# A nanobody's loops at the surface of a helix-turn-helix protein

The target was a helix-turn-helix transcriptional regulator from Elizabethkingia.

Target sequence: MSIKDRYISLRDEKGVTNYVVSDNTGIQSSSLGRLEKGQVKHPSEKTIAALAKFFDVNEDWLRTGNGEKRDDMKKSDLYKIVYAATMDALRDFNKDRIKDKTK

Starting nanobody sequence, numbered sequentially: EVQLVESGGGVVQPGGSLRLSCAASGFTISKYALYWYRQAAGIERELIARIYVLDETNYVDSVKGRFTISRDNSENTMYLQMNSLRAEDTGLYYCAKPKDGPKGGDGDFIWGQGTLVTVSS

Backbone model:
Amino acid sequence: MSIKDRYISLRDEKGVTNYVVSDNTGIQSSSLGRLEKGQVKHPSEKTIAALAKFFDVNEDWLRTGNGEKRDDMKKSDLYKIVYAATMDALRDFNKDRIKDKTK
Amino acid sequence: EVQLVESGGGVVQPGGSLRLSCAASGFTISKYALYWYRQAAGIERELIARIYVLDETNYVDSVKGRFTISRDNSENTMYLQMNSLRAEDTGLYYCAKPKDGPKGGDGDFIWGQGTLVTVSS
């Protein structure tokens, strides 16, 4: 899978045109056109960084196709999800205890 | 729903300073470019500054060195610091976000309501 294929895939996944990509990254839409046609084999590091940031993907994956496209859930994000689920469960438990006090 | 709300406009003397804010909701500002436009009475909105996804900034010549665009991703807010204000800076200031679709008009952007800046003695 070439970089043009990865770019097209990301653009289609996000549902945007080259014009929208250009408006957000500062990359000329003519340059994006050349990229999608396979006419750019080695985009600049700035282009890779901007596209990776806009599409929320790893730069190395965009550049080479190797490695993870996106990071998995980070340890700190996992703690936040577990904390939120725990707090929701505690709120539900406390509501049931308050309701049962009248029995 | 994507919304932009400008604030911080007011009346200042020539040479004065103001900081405008653009509070965003419905999207994460760090993943998109954001733009400042201004409009004087009876003329079209003009682009004055923009900040791209990697925080690269771009200014029109008339504001270079006097205005600074920035953003605070934790507050989901963009700013425009305006220094050395002149009478010709008077106008309604809008923040804008690109939306999907073809370029070439107001339909290319989501706009705030605007905040008025008046520079007068």

All structures and binding effects were predicted by computation rather than measured.

## In and around CDR2

The first design made Y52F in the binder's CDR2, where tyrosine lay against target T25 and G26. Predicted binding was on par with the starting design, which remained the parent sequence. Phenylalanine kept those contacts and added target D23 and N24, suggesting that the hydroxyl was dispensable.

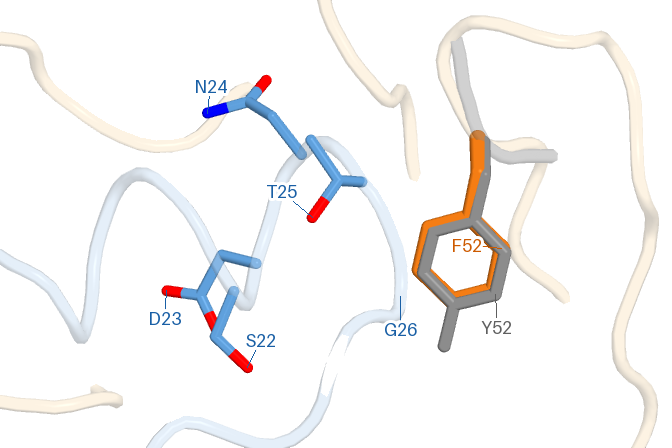
Y52F beside target S22 to G26, with the old side chain gray, the new one orange and target residues blue. In every panel, a dashed line is a polar contact in that particular model; a bond that most other predictions lack is treated as absent in the text.

E56D shortened a CDR2 residue that formed a salt bridge with target K46. Once it was introduced, the predicted interaction strengthened, and this design became the parent sequence. Aspartate kept the bridge, and with one methylene fewer it may have lost less freedom in forming it.

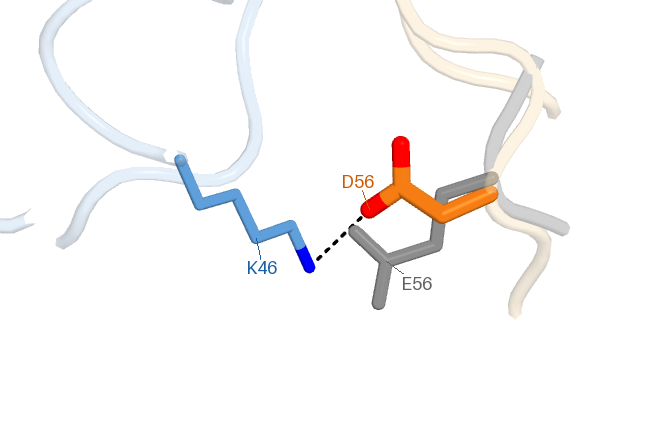
E56D beside target K46.

D56Q replaced that partner of target K46 with a neutral amide. Following this mutation, the target was predicted to be bound worse than by the parent sequence. Glutamine still touched target K46 but formed no salt bridge, so the negative charge probably mattered.

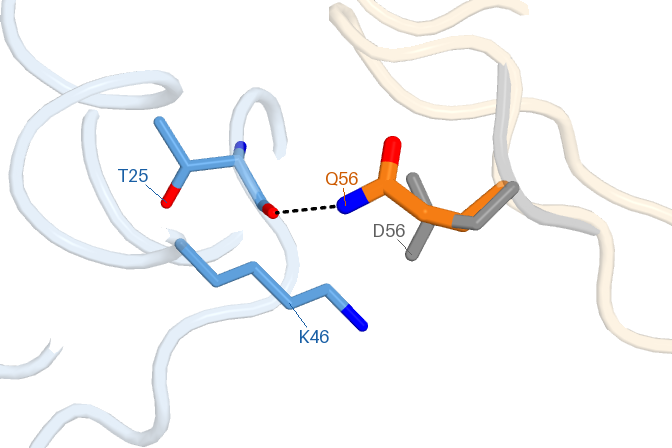
D56Q near target T25 and K46, with the old binder laid onto the new pose.

Y35K+V53D+L54V spanned CDR1 and CDR2. Binder Y35 had hydrogen-bonded to the backbone of target D23. Binder V53 had shared a backbone hydrogen bond with target N24 and touched target T25 and K53, while binder L54 rested on target A49, A50 and K53. Computed binding was far worse than that of the parent sequence, and the binder could not be placed reliably. Adding charges at closely fitted positions while shortening the leucine may have spoiled the fit, though no single mutation could be blamed.

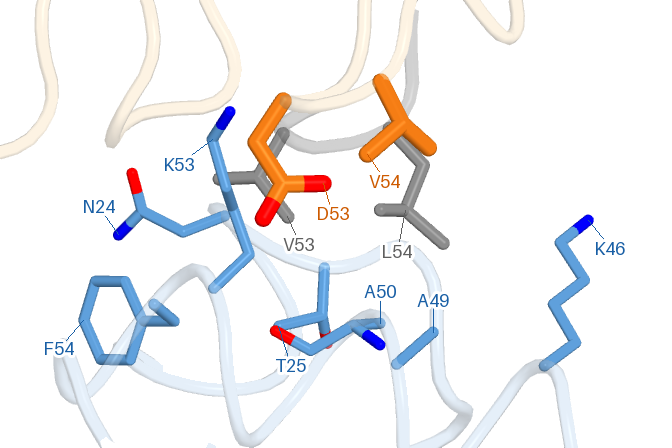
V53D+L54V laid onto the earlier design's pose, near target N24, T25, A49, A50 and K53.

## The CDR3 loop

K99L changed a CDR3 lysine that only grazed target V20. The modelled binder was about as tight as the parent sequence, which was retained. Leucine also grazed target V20, and new contacts elsewhere, binder Y52 with target N24 and binder D106 with target Y19, brought no evident benefit.

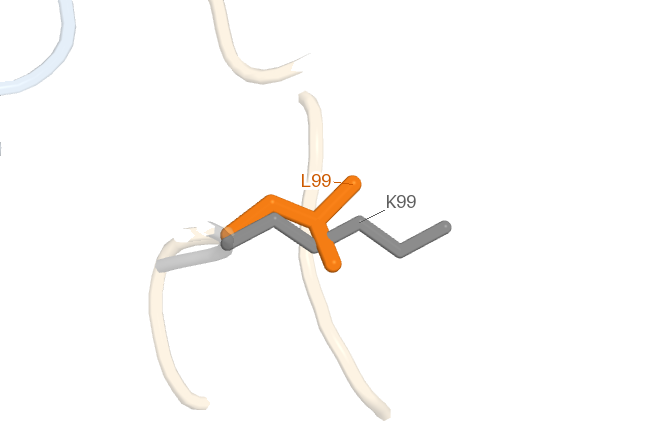
K99L, with no target residue close enough to be drawn.

K103V replaced a CDR3 lysine that had formed a salt bridge with target D23 in the starting design but had no persistent contact in the parent sequence. Once valine was introduced, the predicted interaction weakened greatly, and no dependable pose emerged. The parent's contacts did not explain this. The lysine may have attracted the acidic target residue from a distance or supported the loop's shape.

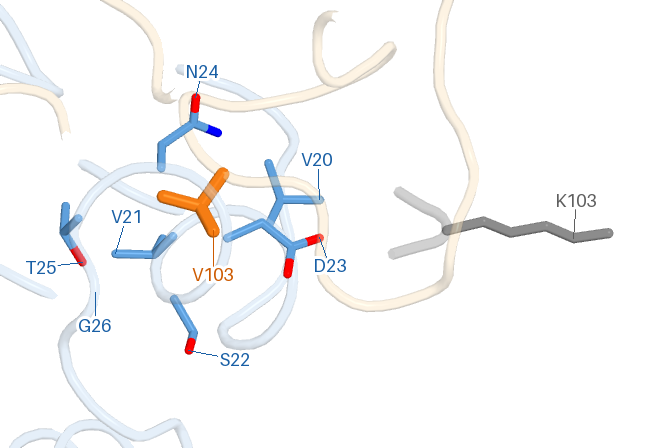
K103V laid onto the earlier design's pose, near target V20 to G26.

D56E+K99Q+K103G altered the binder's bridge to target K46, its glancing contact with target V20, and the same unanchored lysine. Following these mutations, the target was expected to be bound far worse than by the parent sequence. The contacts were essentially unchanged. Reversing E56D and losing binder K103 had each been unfavorable alone, so both plausibly contributed.

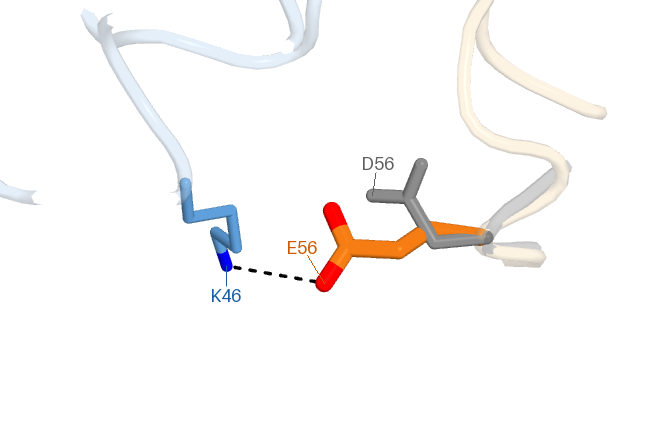
D56E beside target K46.

D106P changed a CDR3 aspartate that had no lasting contact with the target. Predicted binding was better than that of the parent sequence, and the mutation was carried forward with E56D. Proline settled against target Y19. Its nonpolar ring suits an aromatic partner, and its restricted backbone may also have steadied the loop.

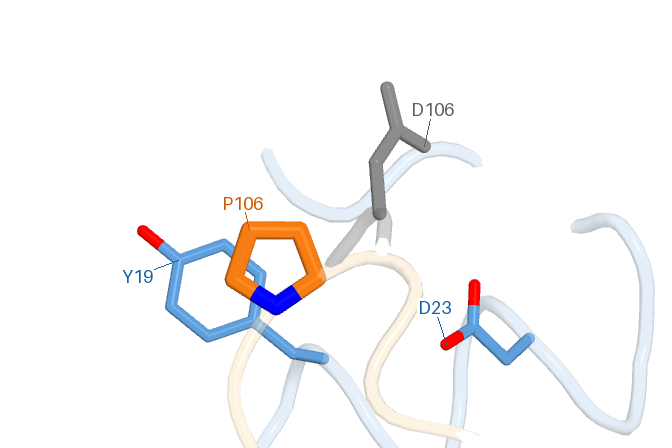
D106P near target Y19 and D23, with the old binder laid onto the new pose.

## CDR1 and CDR2 along the target's helices

L54W enlarged the CDR2 residue resting on target A49, A50 and K53. The modelled binder was far looser than the parent sequence, and its position became uncertain. The two alanines probably offered a close-fitting helical surface that accommodated leucine but not a bulky indole.

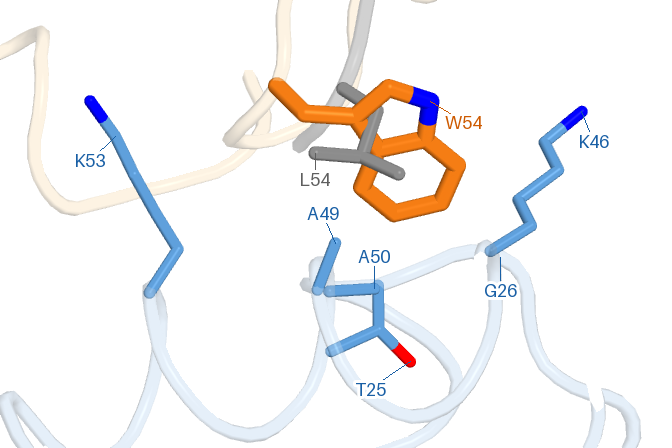
L54W near target K46, A49, A50 and K53.

K31N+Y52F+K99R involved all three loops. Binder K31 in CDR1 had only brushed target F54 and the target's own D56, binder Y52 had covered target D23 to G26, and binder K99 had grazed target V20. Once these mutations were introduced, the predicted interaction strengthened, and all three joined the parent sequence.

Binder N31 hydrogen-bonded to the backbone of target K53, and neighboring binder Y32 gained packing and a hydrogen bond with target K14. Binder F52 lay on target D23, T25 and G26, while binder R99 stayed marginal. The CDR1 bonds were a plausible source of the gain, since Y52F had earlier been neutral, but K31N was not tested alone.

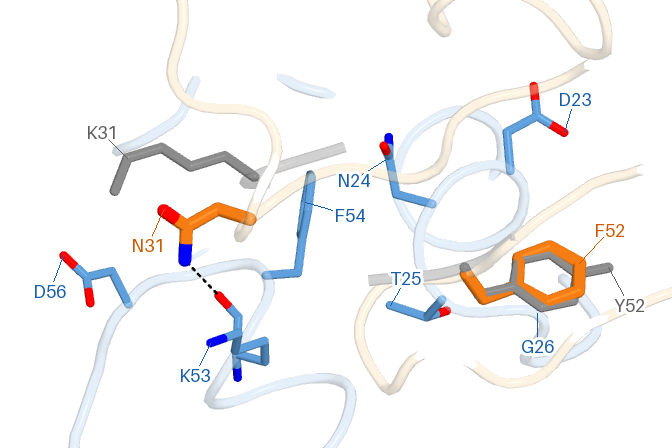
K31N+Y52F with target D23 to G26, K53, F54 and D56.

F52M+D56Y+G107D changed the ring lying on target D23, T25 and G26, the partner of target K46, and a CDR3 glycine whose backbone hydrogen-bonded to target D23. Following these mutations, the target was predicted to be bound far worse than by the parent sequence. Methionine touched target N24 and T25, and tyrosine met target K46 without a salt bridge. Binder D107 kept the backbone bond but brought a like charge close to target D23. The lost ring, the lost bridge and the repulsion could each have contributed.

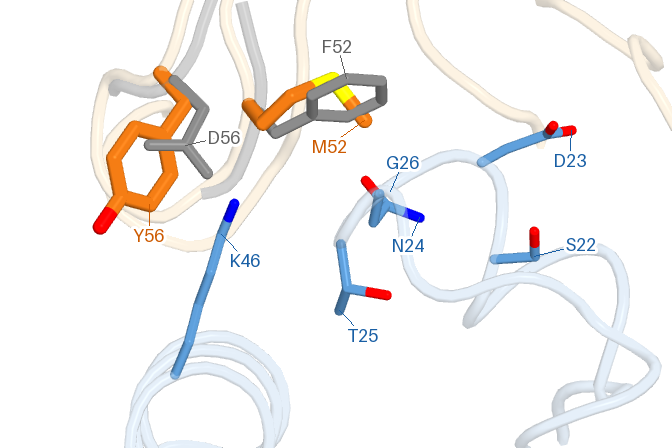
F52M+D56Y with target S22 to G26 and K46.

N31E replaced the asparagine bonded to the backbone of target K53. Computed binding was on par with that of the parent sequence, which was kept. Glutamate only skimmed target F54, and binder Y32 lost its contacts with target K14 and F54. The backbone of binder S30 gained a hydrogen bond to target K53, which may have compensated.

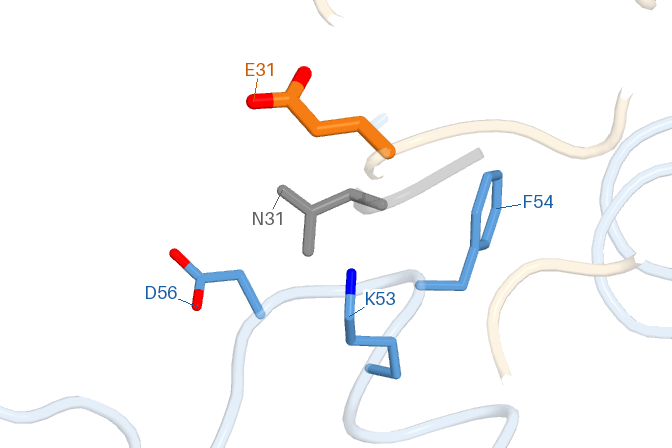
N31E near target K53, F54 and D56.

## The CDR3 glycines and the neighboring loops

G104S added a small side chain where the CDR3 backbone hydrogen-bonded to target T17. The binder was predicted to be about as tight as the parent sequence, and glycine stayed. Serine preserved the bond, consistent with a contact that needed only the main chain.

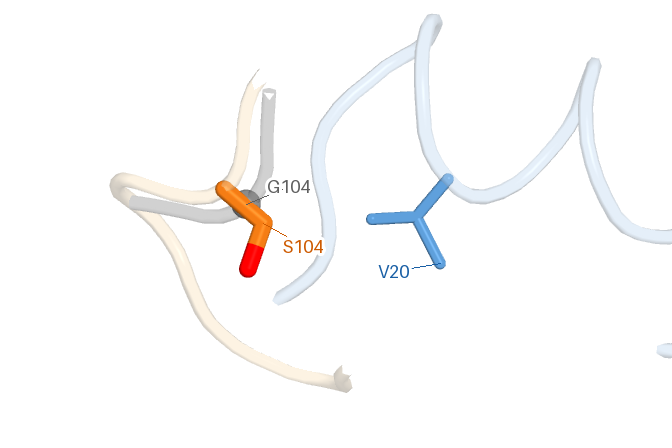
G104S near target V20.

L54W was then made in the updated parent sequence, where leucine still lay against target A49, A50 and K53. Once it was introduced, the modelled interaction weakened sharply, again without a reliable pose. The mutations adopted elsewhere had apparently made no room for tryptophan.

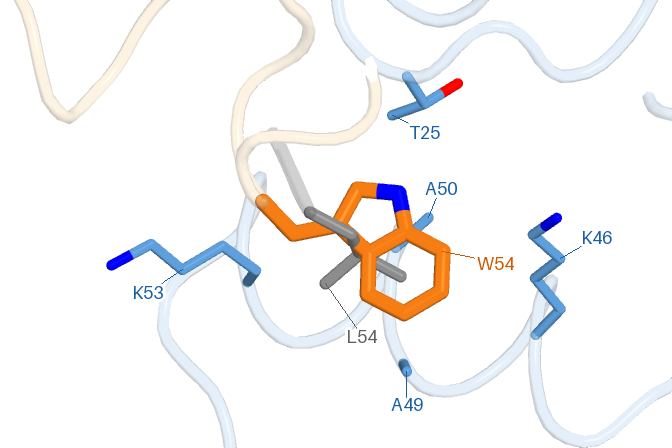
L54W with target T25, K46, A49, A50 and K53.

N31P+F52Y+P98N changed the residue bonded to the backbone of target K53, the ring on target D23, T25 and G26, and a CDR3 proline lying against target D23 and N24. Following these mutations, the target was expected to be bound worse than by the parent sequence. Binder P31 touched target F54, binder Y52 kept the ring's contacts, and binder N98 hydrogen-bonded to target D23. However, binder Y32 lost its packing with target K14, binder V53 left target F54, and binder G104 lost its bond to target T17. Adding one proline and removing another may have reshaped the loops.

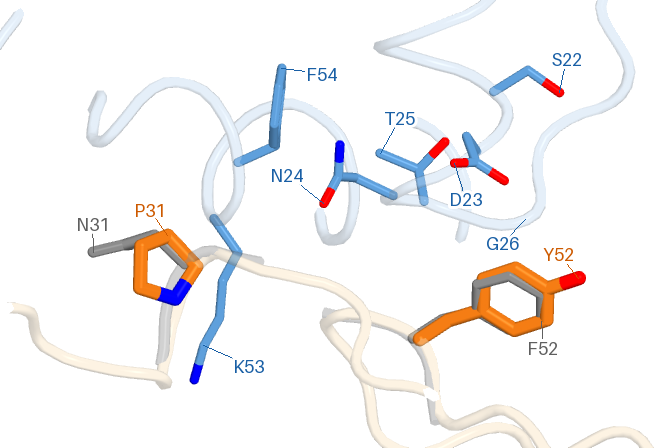
N31P+F52Y with target S22 to G26, K53 and F54.

G107R placed a long, positive side chain where the binder's backbone bonded to target D23. Predicted binding was on par with that of the parent sequence, and the mutation was not adopted. The backbone bond persisted, but arginine formed no salt bridge with target D23, which may explain why the opposite charge added nothing.

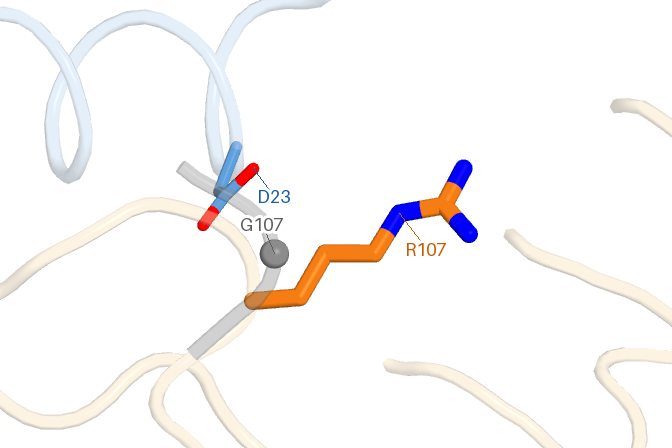
G107R beside target D23.

## The whole interface

The best design carried K31N+Y52F+E56D+K99R+D106P. It had a confidently modelled interface and was predicted to bind far better than the starting nanobody.

Best sequence: EVQLVESGGGVVQPGGSLRLSCAASGFTISNYALYWYRQAAGIERELIARIFVLDDTNYVDSVKGRFTISRDNSENTMYLQMNSLRAEDTGLYYCAKPRDGPKGGPGDFIWGQGTLVTVSS

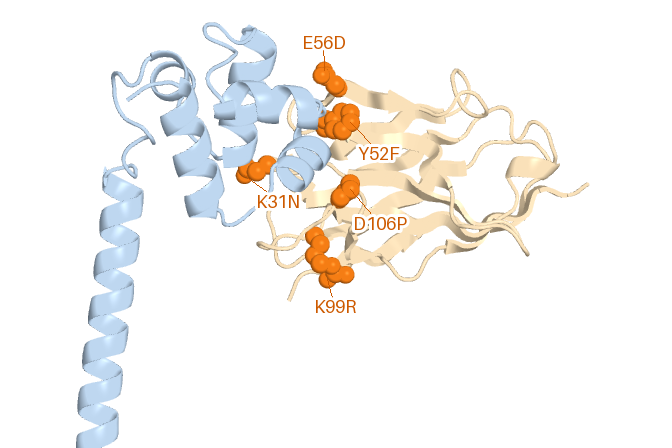
The whole final complex, with the target pale blue, the binder pale orange and side chains that differ from the start as orange spheres.

In CDR2, the predictions favored an aromatic ring at position 52 over target T25 and G26, and an acid at 56, preferably aspartate, facing target K46. Between them they favored modest hydrophobic residues, binder V53 and L54, against the helix bearing target A50 and K53.

In CDR1, the favored design had binder N31 and Y32 bonded to target K53 and K14, though glutamate at 31 was tolerated. Binder A33 and Y35 kept their hydrogen bonds to target N24 and D23. In CDR3, the predictions favored proline at 106 against target Y19 and keeping binder K103 despite its lack of a stable contact. Binder positions 99, 104 and 107, which touched the target lightly or through their backbones, accepted leucine, serine and arginine respectively.

The predictions argued against tryptophan at binder position 54, a neutral residue at 56 and losing the lysine at 103. On the weaker evidence of combined mutations, they also discouraged charges at 35 and 53, an acid at 107, and adding a proline at 31 while removing the one at 98.